# Shaping a nanobody against a DUF4939 protein

The target is a DUF4939 domain-containing protein from Cyprininae, the carp subfamily. Its site includes helical stretches around S40 to L50 and P88 to E102, and a loop near the C-terminus.

Target sequence: MDPQSTSSPEPSPSRTFTTSLPSCPMARPASFSGEAALCSVFLLQCSLYLEMQPHLFVTERAKVSFIISLLSGRALQWAEALWTAQSPCIHSLEGFIQHFREVFGQSTTEVTVHEDNFKE

Starting nanobody: EVQLVESGGGVVQPGGSLRLSCAASGFLFEYNTLYWYRQAAGIERELIARIRSGGNAKYVDSVKGRFTISRDNSENTMYLQMNSLRAEDTGLYYCAKESYRGLVIRILIWGQGTLVTVSS

Predicted complex (target, then binder):
Amino acid sequence: MDPQSTSSPEPSPSRTFTTSLPSCPMARPASFSGEAALCSVFLLQCSLYLEMQPHLFVTERAKVSFIISLLSGRALQWAEALWTAQSPCIHSLEGFIQHFREVFGQSTTEVTVHEDNFKE
Amino acid sequence: EVQLVESGGGVVQPGGSLRLSCAASGFLFEYNTLYWYRQAAGIERELIARIRSGGNAKYVDSVKGRFTISRDNSENTMYLQMNSLRAEDTGLYYCAKESYRGLVIRILIWGQGTLVTVSS
Repeated sequence: MDPQSTSSPEPSPSRTFTTSLPSCPMARPASFSGEAALCSVFLLQCSLYLEMQPHLFVTERAKVSFIISLLSGRALQWAEALWTAQSPCIHSLEGFIQHFREVFGQSTTEVTVHEDNFKE
Repeated sequence: EVQLVESGGGVVQPGGSLRLSCAASGFLFEYNTLYWYRQAAGIERELIARIRSGGNAKYVDSVKGRFTISRDNSENTMYLQMNSLRAEDTGLYYCAKESYRGLVIRILIWGQGTLVTVSS
């Protein structure tokens, strides 16, 4: 029985209990379950949240994970399928958003109404 | 830095074929929707084909059955196979990629274009 061969130098208490005064995080976006009319509003709120806390969301994976954490219902089932398949798009915010909008959003904008040109 | 570089344009007789390439860099190619546009003299740039990240392709009616868009994600390259070319296909051909500012503002990033001339 070795009493102590390496004392773990756990740095003791650099913490302060007053650190419960947070840098007040922005209210998190409401969850999204797949309603197309709410897709752009949901993405806007996600964008603002990510921009206000850049130190929390340094990597593309972290940004995508945050968005997935706000999904529910049908939208979460869709994201779970991507995650389980290890789709490369879960590592690229831009790729994820393009797929997200294709599935849940309205893809038509005045600058880019090219999908409308295909309906003929 | 996002770059799109078209190549493969040239002079061809009516009924002939050309294959255009769009070499891409500076983004995760395989997760992005990509586009071919063309611009004839005196006319606005028009969308002719689109290919989604999963390979789903759409075409405007004037090129359906004659043009085939494809992508090779291992080479970061999109292609446009153009068959049964007509004089009206003459123009400057651009590739473009979709991007989003703040997750909601859809923009296109353009290549420089490659010239296709169909003449007898």

Every structure here is a prediction, and every outcome is inferred from those structures rather than measured. Numbering is sequential along each chain and follows no antibody scheme.

At the start, the binder's CDR1 lies against target P88 and C89, CDR2 meets target E102, and CDR3 reaches target L43, L44, L93 and I97. Each mutant adds swaps to the current lead, the best binder so far.

## The CDRs along the target's helices

Mutant 1. What does Y31F+S99A do to the starting design?

Result: The pair is predicted to boost binding. In CDR1, F31 keeps tyrosine's contacts with target P88 and C89 and adds target H99. In CDR3, A99 gives up serine's hydrogen bond to target E94, which bonds to binder N32 instead. Both swaps remove a hydroxyl, and neither can be credited alone. This becomes the current lead.

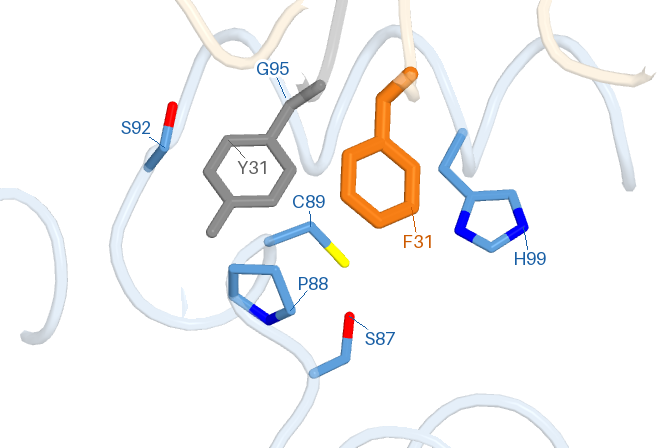
Y31F beside target P88, C89 and H99, with the old side chain gray, the new one orange and target residues blue. In every panel, a dashed line is a polar contact in that particular model; the text counts only contacts that most of the models share.

Mutant 2. How does A99S+R106P fare?

Result: This mutant is less likely to bind, by the model, and is dropped. Binder S99 regains its hydrogen bond to target E94 as binder N32 loses its own. Further along CDR3, P106 only grazes target V113, where arginine rested. Binder R52 gains a salt bridge to target E110, but binder L103 leaves target I97.

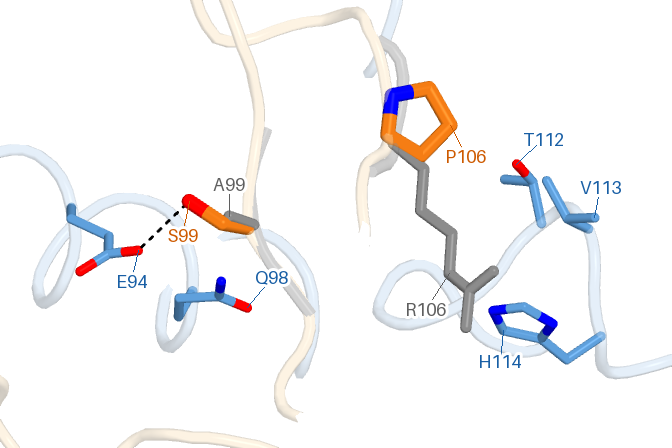
R106P and A99S with target E94, Q98 and V113.

Mutant 3. What follows from Y59F+K97F+G102Y?

Result: The swaps are predicted to be strongly deleterious, and no reliable binding arrangement emerges. In the current lead, binder Y59 brushes target F118, binder K97 pairs with target E94, and binder G102 makes a backbone hydrogen bond to target S47. Losing the charge or crowding the glycine's position could each be responsible.

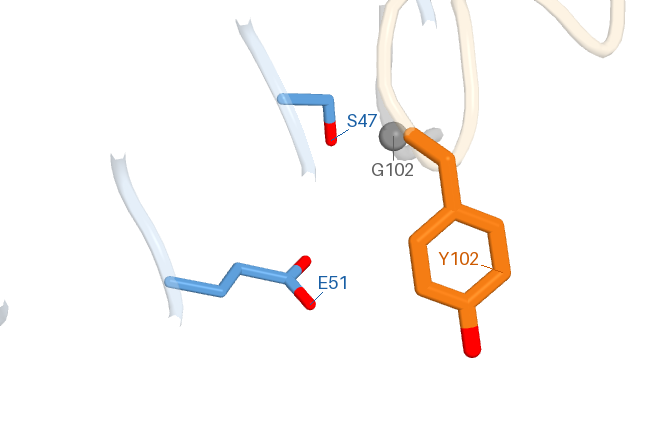
G102Y near target S47 and E51.

Mutant 4. Does F31V+S53N+Y100R help or hurt?

Result: It is predicted to diminish binding sharply, and the binder cannot be placed with confidence. The swaps remove the ring lying on target P88, C89 and H99, the serine bonded to target E102, and the ring against target Q98 and R101. Lost aromatic surface is a plausible cause, but there are no new contacts to check.

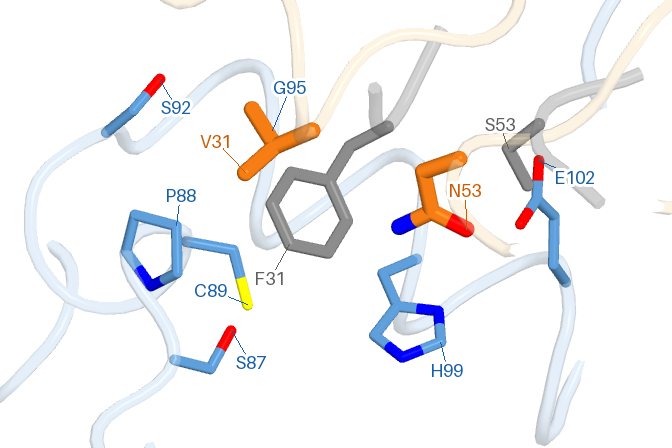
F31V and S53N with target P88, C89, H99 and E102.

## Around the target's C-terminal loop

Mutant 5. What happens with T33V+K58Y+R106P?

Result: The combination is predicted to be beneficial. Binder V33 rests against target E102, whereas threonine only skimmed target Q98. In CDR2, Y58 trades lysine's salt bridge to target E115 and contact with target F118 for packing on target V111. Binder P106 leaves arginine's partner, target V113, for target T112 and H114, and forms a main-chain hydrogen bond with target E115.

Binder Y35 also gains target H114, framework L47 meets target V111, and binder R52 pairs with target E102. Proline's rigidity may help the backbones align, though mutant 2 suggests that its value depends on the accompanying swaps. All three pass into the current lead.

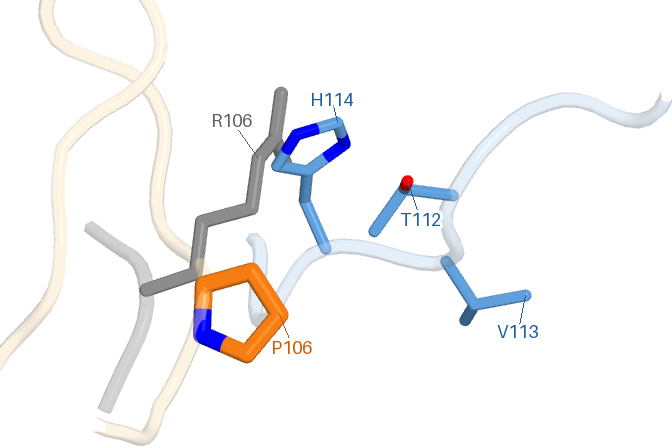
R106P beside target T112, V113 and H114.

Mutant 6. How does L28I+A99V+P106R compare?

Result: By the model, it is far less likely to bind. Binder I28 still meets target P88 and C89, and binder V99, like alanine, hardly reaches target Q98. Binder R106 finds no stable partner in place of proline's, while binder Y35 and L47 lose target H114 and V111. The loosened loop suggests a role for P106R, although that swap is not isolated.

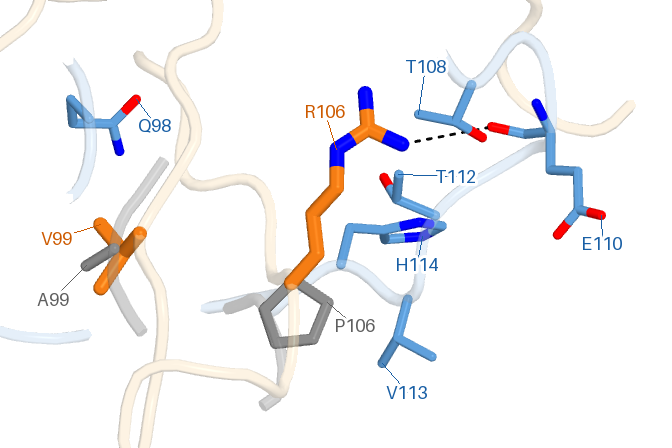
P106R and A99V with target Q98, T112, V113 and H114.

Mutant 7. What is the effect of Y58D+R101Y+I109W?

Result: These swaps are predicted to diminish binding. The binder shifts, with its D58 touching target F118 where tyrosine touched target V111. Binder Y101 loses arginine's salt bridge to target E115, and binder position 109 has no lasting contact before or after. Binder P106 also loses target T112 and its backbone bond. Extra negative charge may suit this acidic loop poorly.

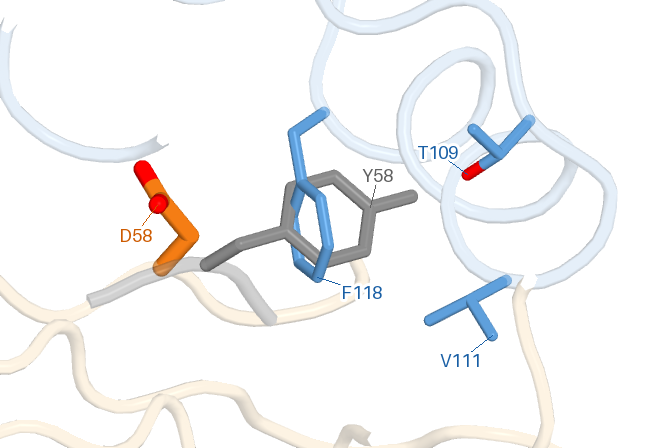
Y58D with target T109, V111 and F118.

## The CDR1 rim and the CDR3 contacts

Mutant 8. What does F31Y+I107V change?

Result: The pair is predicted to be neutral, so the current lead stays. Either ring at binder position 31 lies on target C89 and H99. Binder position 107 only brushes target H114 and E115 with either side chain, so shortening it probably costs little.

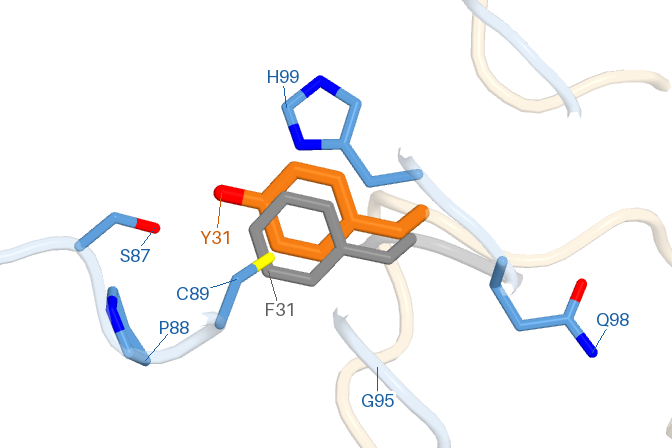
F31Y beside target C89 and H99.

Mutant 9. Where does Y100Q+V104L+I109N leave the design?

Result: A large loss of binding is predicted, with no dependable placement on the target. In the current lead, binder Y100 lies against target Q98 and R101, binder V104 meets target L43 and L44, and binder I109 has no steady partner. Glutamine lacks the ring's flat surface and leucine needs more room than valine, but their effects cannot be separated.

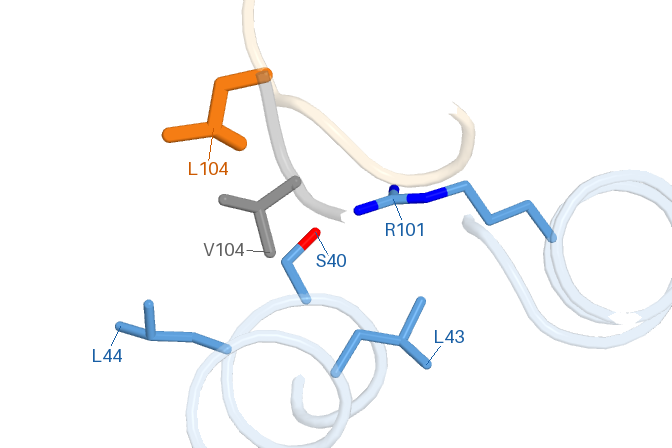
V104L near target L43 and L44, with the mutant laid onto the earlier design's pose.

Mutant 10. How does the model judge F31Y+Y100V?

Result: It predicts a strongly deleterious effect. Binder Y31 keeps the ring contacts and adds a hydrogen bond to target S87. Binder V100 holds target R101 but loses target Q98, and binder Y35 and E98 lose their hydrogen bonds to target H114. Contacts with target T108 and V113 appear elsewhere. Since mutant 8 tolerates F31Y, the missing ring at position 100 is the likelier cause.

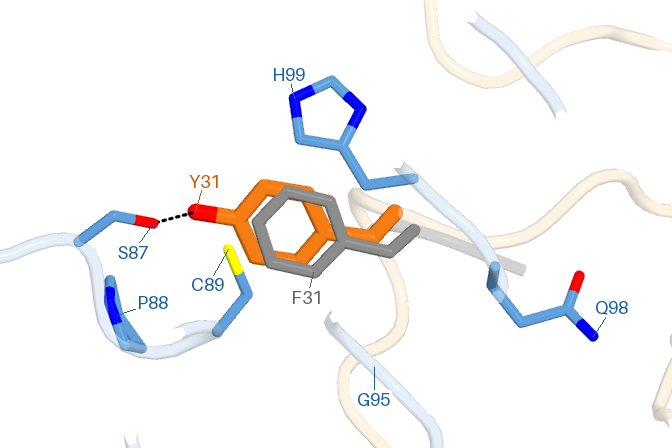
F31Y with target S87, C89 and H99.

Mutant 11. What comes of E98Y+P106N?

Result: The mutant is much less likely to bind, by the model. Binder Y98 keeps the backbone bond to target Q98 but exchanges target H114 for target D116 and N117. Binder N106 replaces proline's contacts with a bond to the backbone of target D116. The pose moves, and binder Y35 also loses target H114. The new hydrogen bonds apparently cannot replace the fit around that histidine.

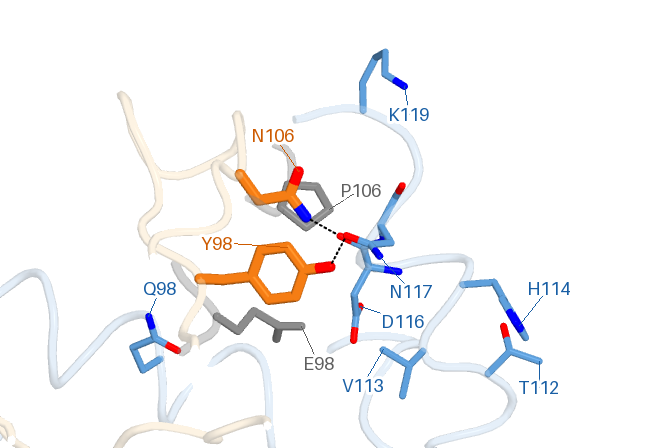
E98Y and P106N with target Q98, H114, D116 and N117.

Mutant 12. Does F31I+Y35A+L103F alter the prediction?

Result: It is predicted to diminish binding greatly. Binder I31 keeps target C89 but trades target H99 for G95, and binder A35 no longer reaches target H114. Binder F103 retains leucine's contacts and adds target L43, C46 and L50. Yet the binder shifts, and its L28, N32 and V33 lose contacts, so fuller packing in one spot accompanies losses across CDR1.

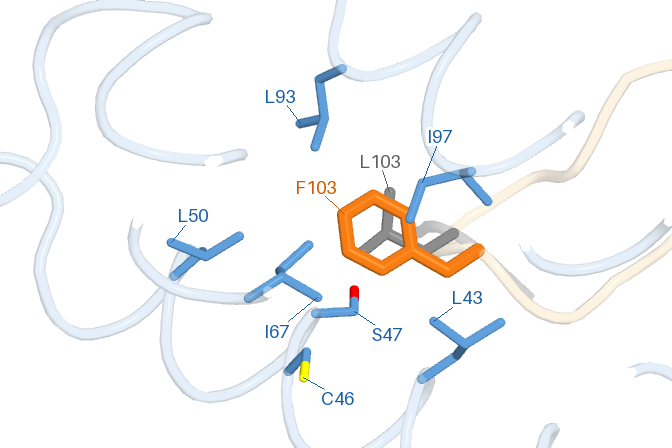
L103F among target L43, C46, S47, L50, L93 and I97.

Mutant 13. What about F31Y+R101Y?

Result: Predicted binding is essentially unchanged, and the current lead is kept. Binder Y31 again adds a bond to target S87. Binder Y101 gives up the salt bridge to target E115 and settles against target F118, as do binder I105 and I107. This nonpolar packing may offset the lost charge pair.

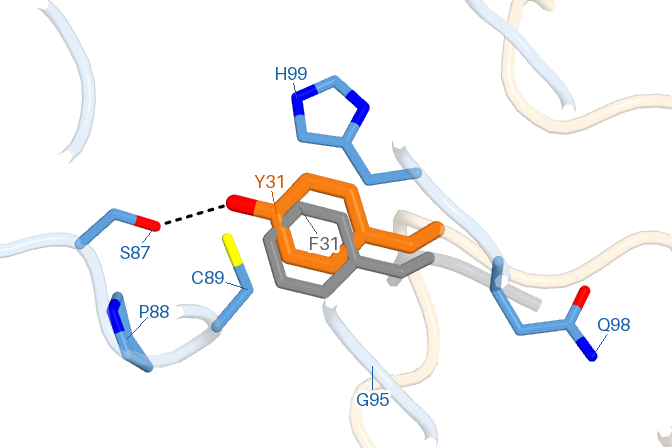
F31Y near target S87, P88, C89 and H99.

## Around target E102 and S47

Mutant 14. How does V33I+R101Y+L103K turn out?

Result: The set is predicted to be highly deleterious. Binder K103 abandons leucine's place against target S47, L93 and I97 for a salt bridge with target E51. In the altered pose, binder I33 keeps target E102 and adds target Q98, while binder Y101 loses target E115 without a replacement. A charged side chain probably fits poorly in the largely nonpolar patch that leucine covers.

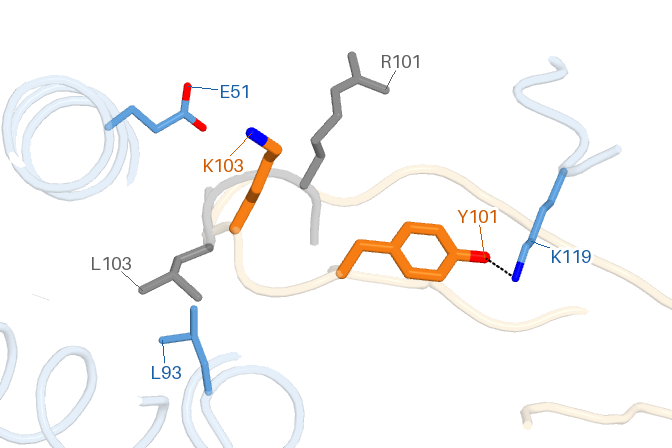
L103K and R101Y with target E51, L93 and K119, the old binder laid onto the new pose.

Mutant 15. What does R50Y+R52N do in CDR2?

Result: Binding becomes far less likely, by the model. Binder position 50 only skims the target loop with either residue, but binder N52 cannot keep arginine's salt bridge to target E102. The binder moves, and its Y35 and L47 lose target H114 and V111. Removing positive charge beside an acidic surface is a reasonable explanation.

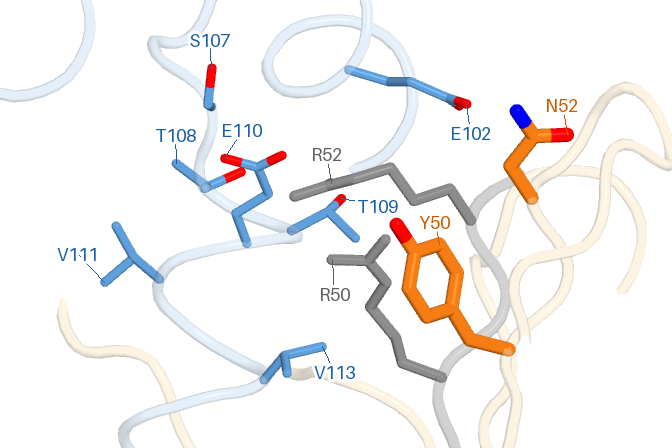
R50Y and R52N with target E102, T109 and E110.

Mutant 16. What is predicted for F31N+V33N+L103D?

Result: The swaps are predicted to diminish binding severely, and no trustworthy complex is found. The replaced side chains cover, in turn, target C89 and H99, target E102, and target S47, L93 and I97. Polar replacements are costly to bury, which may explain the outcome.

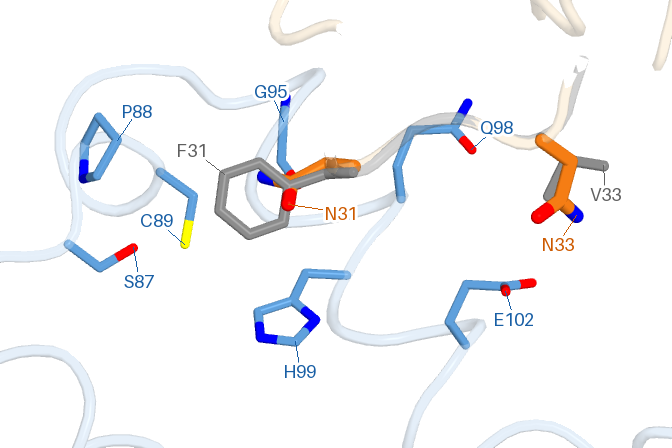
F31N and V33N near target C89, H99 and E102, with the mutant laid onto the earlier design's pose.

Mutant 17. How does F27K+G102Q+I107T perform?

Result: It is predicted to be strongly deleterious. Binder Q102 keeps glycine's backbone bond to target S47 and adds a hydrogen bond to target E51. Binder K27 loses a faint contact with target E94, and binder T107 loses those with target H114 and E115. The pose changes, with binder F29 replacing L28 on target P88 and C89. The contacts do not reveal which swap drives this.

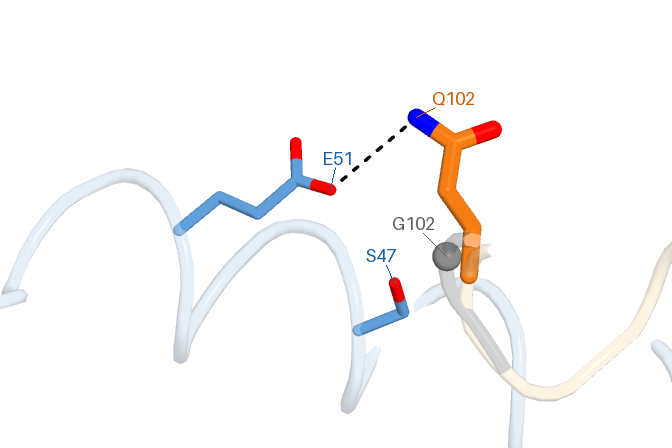
G102Q beside target S47 and E51.

Mutant 18. What effect does F31Y+S53A have?

Result: The swaps are predicted to be neutral and are not carried forward. Binder A53 stays against target E102 without serine's hydrogen bonds, while binder Y31 adds one to target S87. The serine's bonds appear dispensable in this setting.

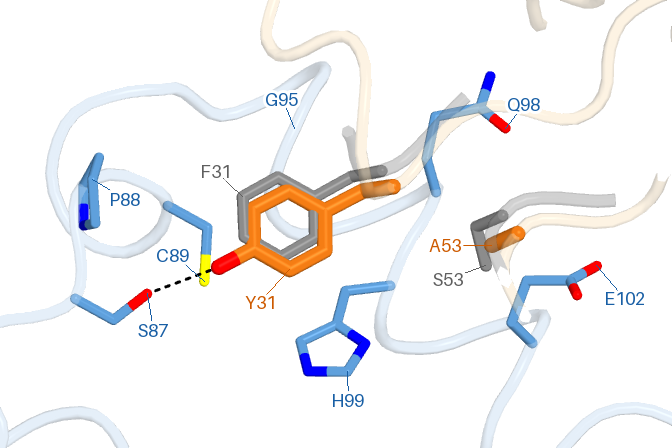
F31Y and S53A with target S87, C89, H99 and E102.

## The whole interface

The best design is mutant 5, which carries Y31F+T33V+K58Y+S99A+R106P relative to the start. By the model, it is far more likely to bind than the starting nanobody, and its interface is predicted with confidence.

Final nanobody: EVQLVESGGGVVQPGGSLRLSCAASGFLFEFNVLYWYRQAAGIERELIARIRSGGNAYYVDSVKGRFTISRDNSENTMYLQMNSLRAEDTGLYYCAKEAYRGLVIPILIWGQGTLVTVSS

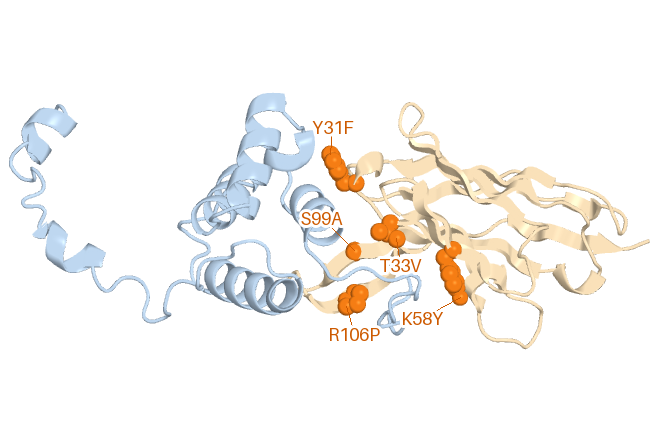
The final complex, with the target pale blue, the binder pale orange and side chains that differ from the start as orange spheres.

Because swaps always come in groups, preferences at single positions are inferences. On the helices, the predictions favor nonpolar side chains of moderate size in CDR3: binder L103 on target L93 and I97, and binder V104 on target L43 and L44, next to a glycine at 102. They also favor aromatic rings, with binder Y100 on target Q98 and R101, and phenylalanine or tyrosine at binder 31 on target C89 and H99. Binder K97 and R52 supply positive charges for target E94 and E102, alongside the compact binder V33 and A99.

On the C-terminal loop, the favored arrangement gathers binder Y35, E98 and P106 around target H114, bonds the proline's backbone to target E115, and sets binder Y58 and L47 on target V111. Binder positions 53, 101 and 107 tolerate some change.

The predictions argue against charge at binder 103, loss of the rings at 31, 35 or 100, and removal of the positive charges facing target E94 and E102. Above all, they favor holding the helices and the loop together over gaining a local contact that displaces the rest of the binder.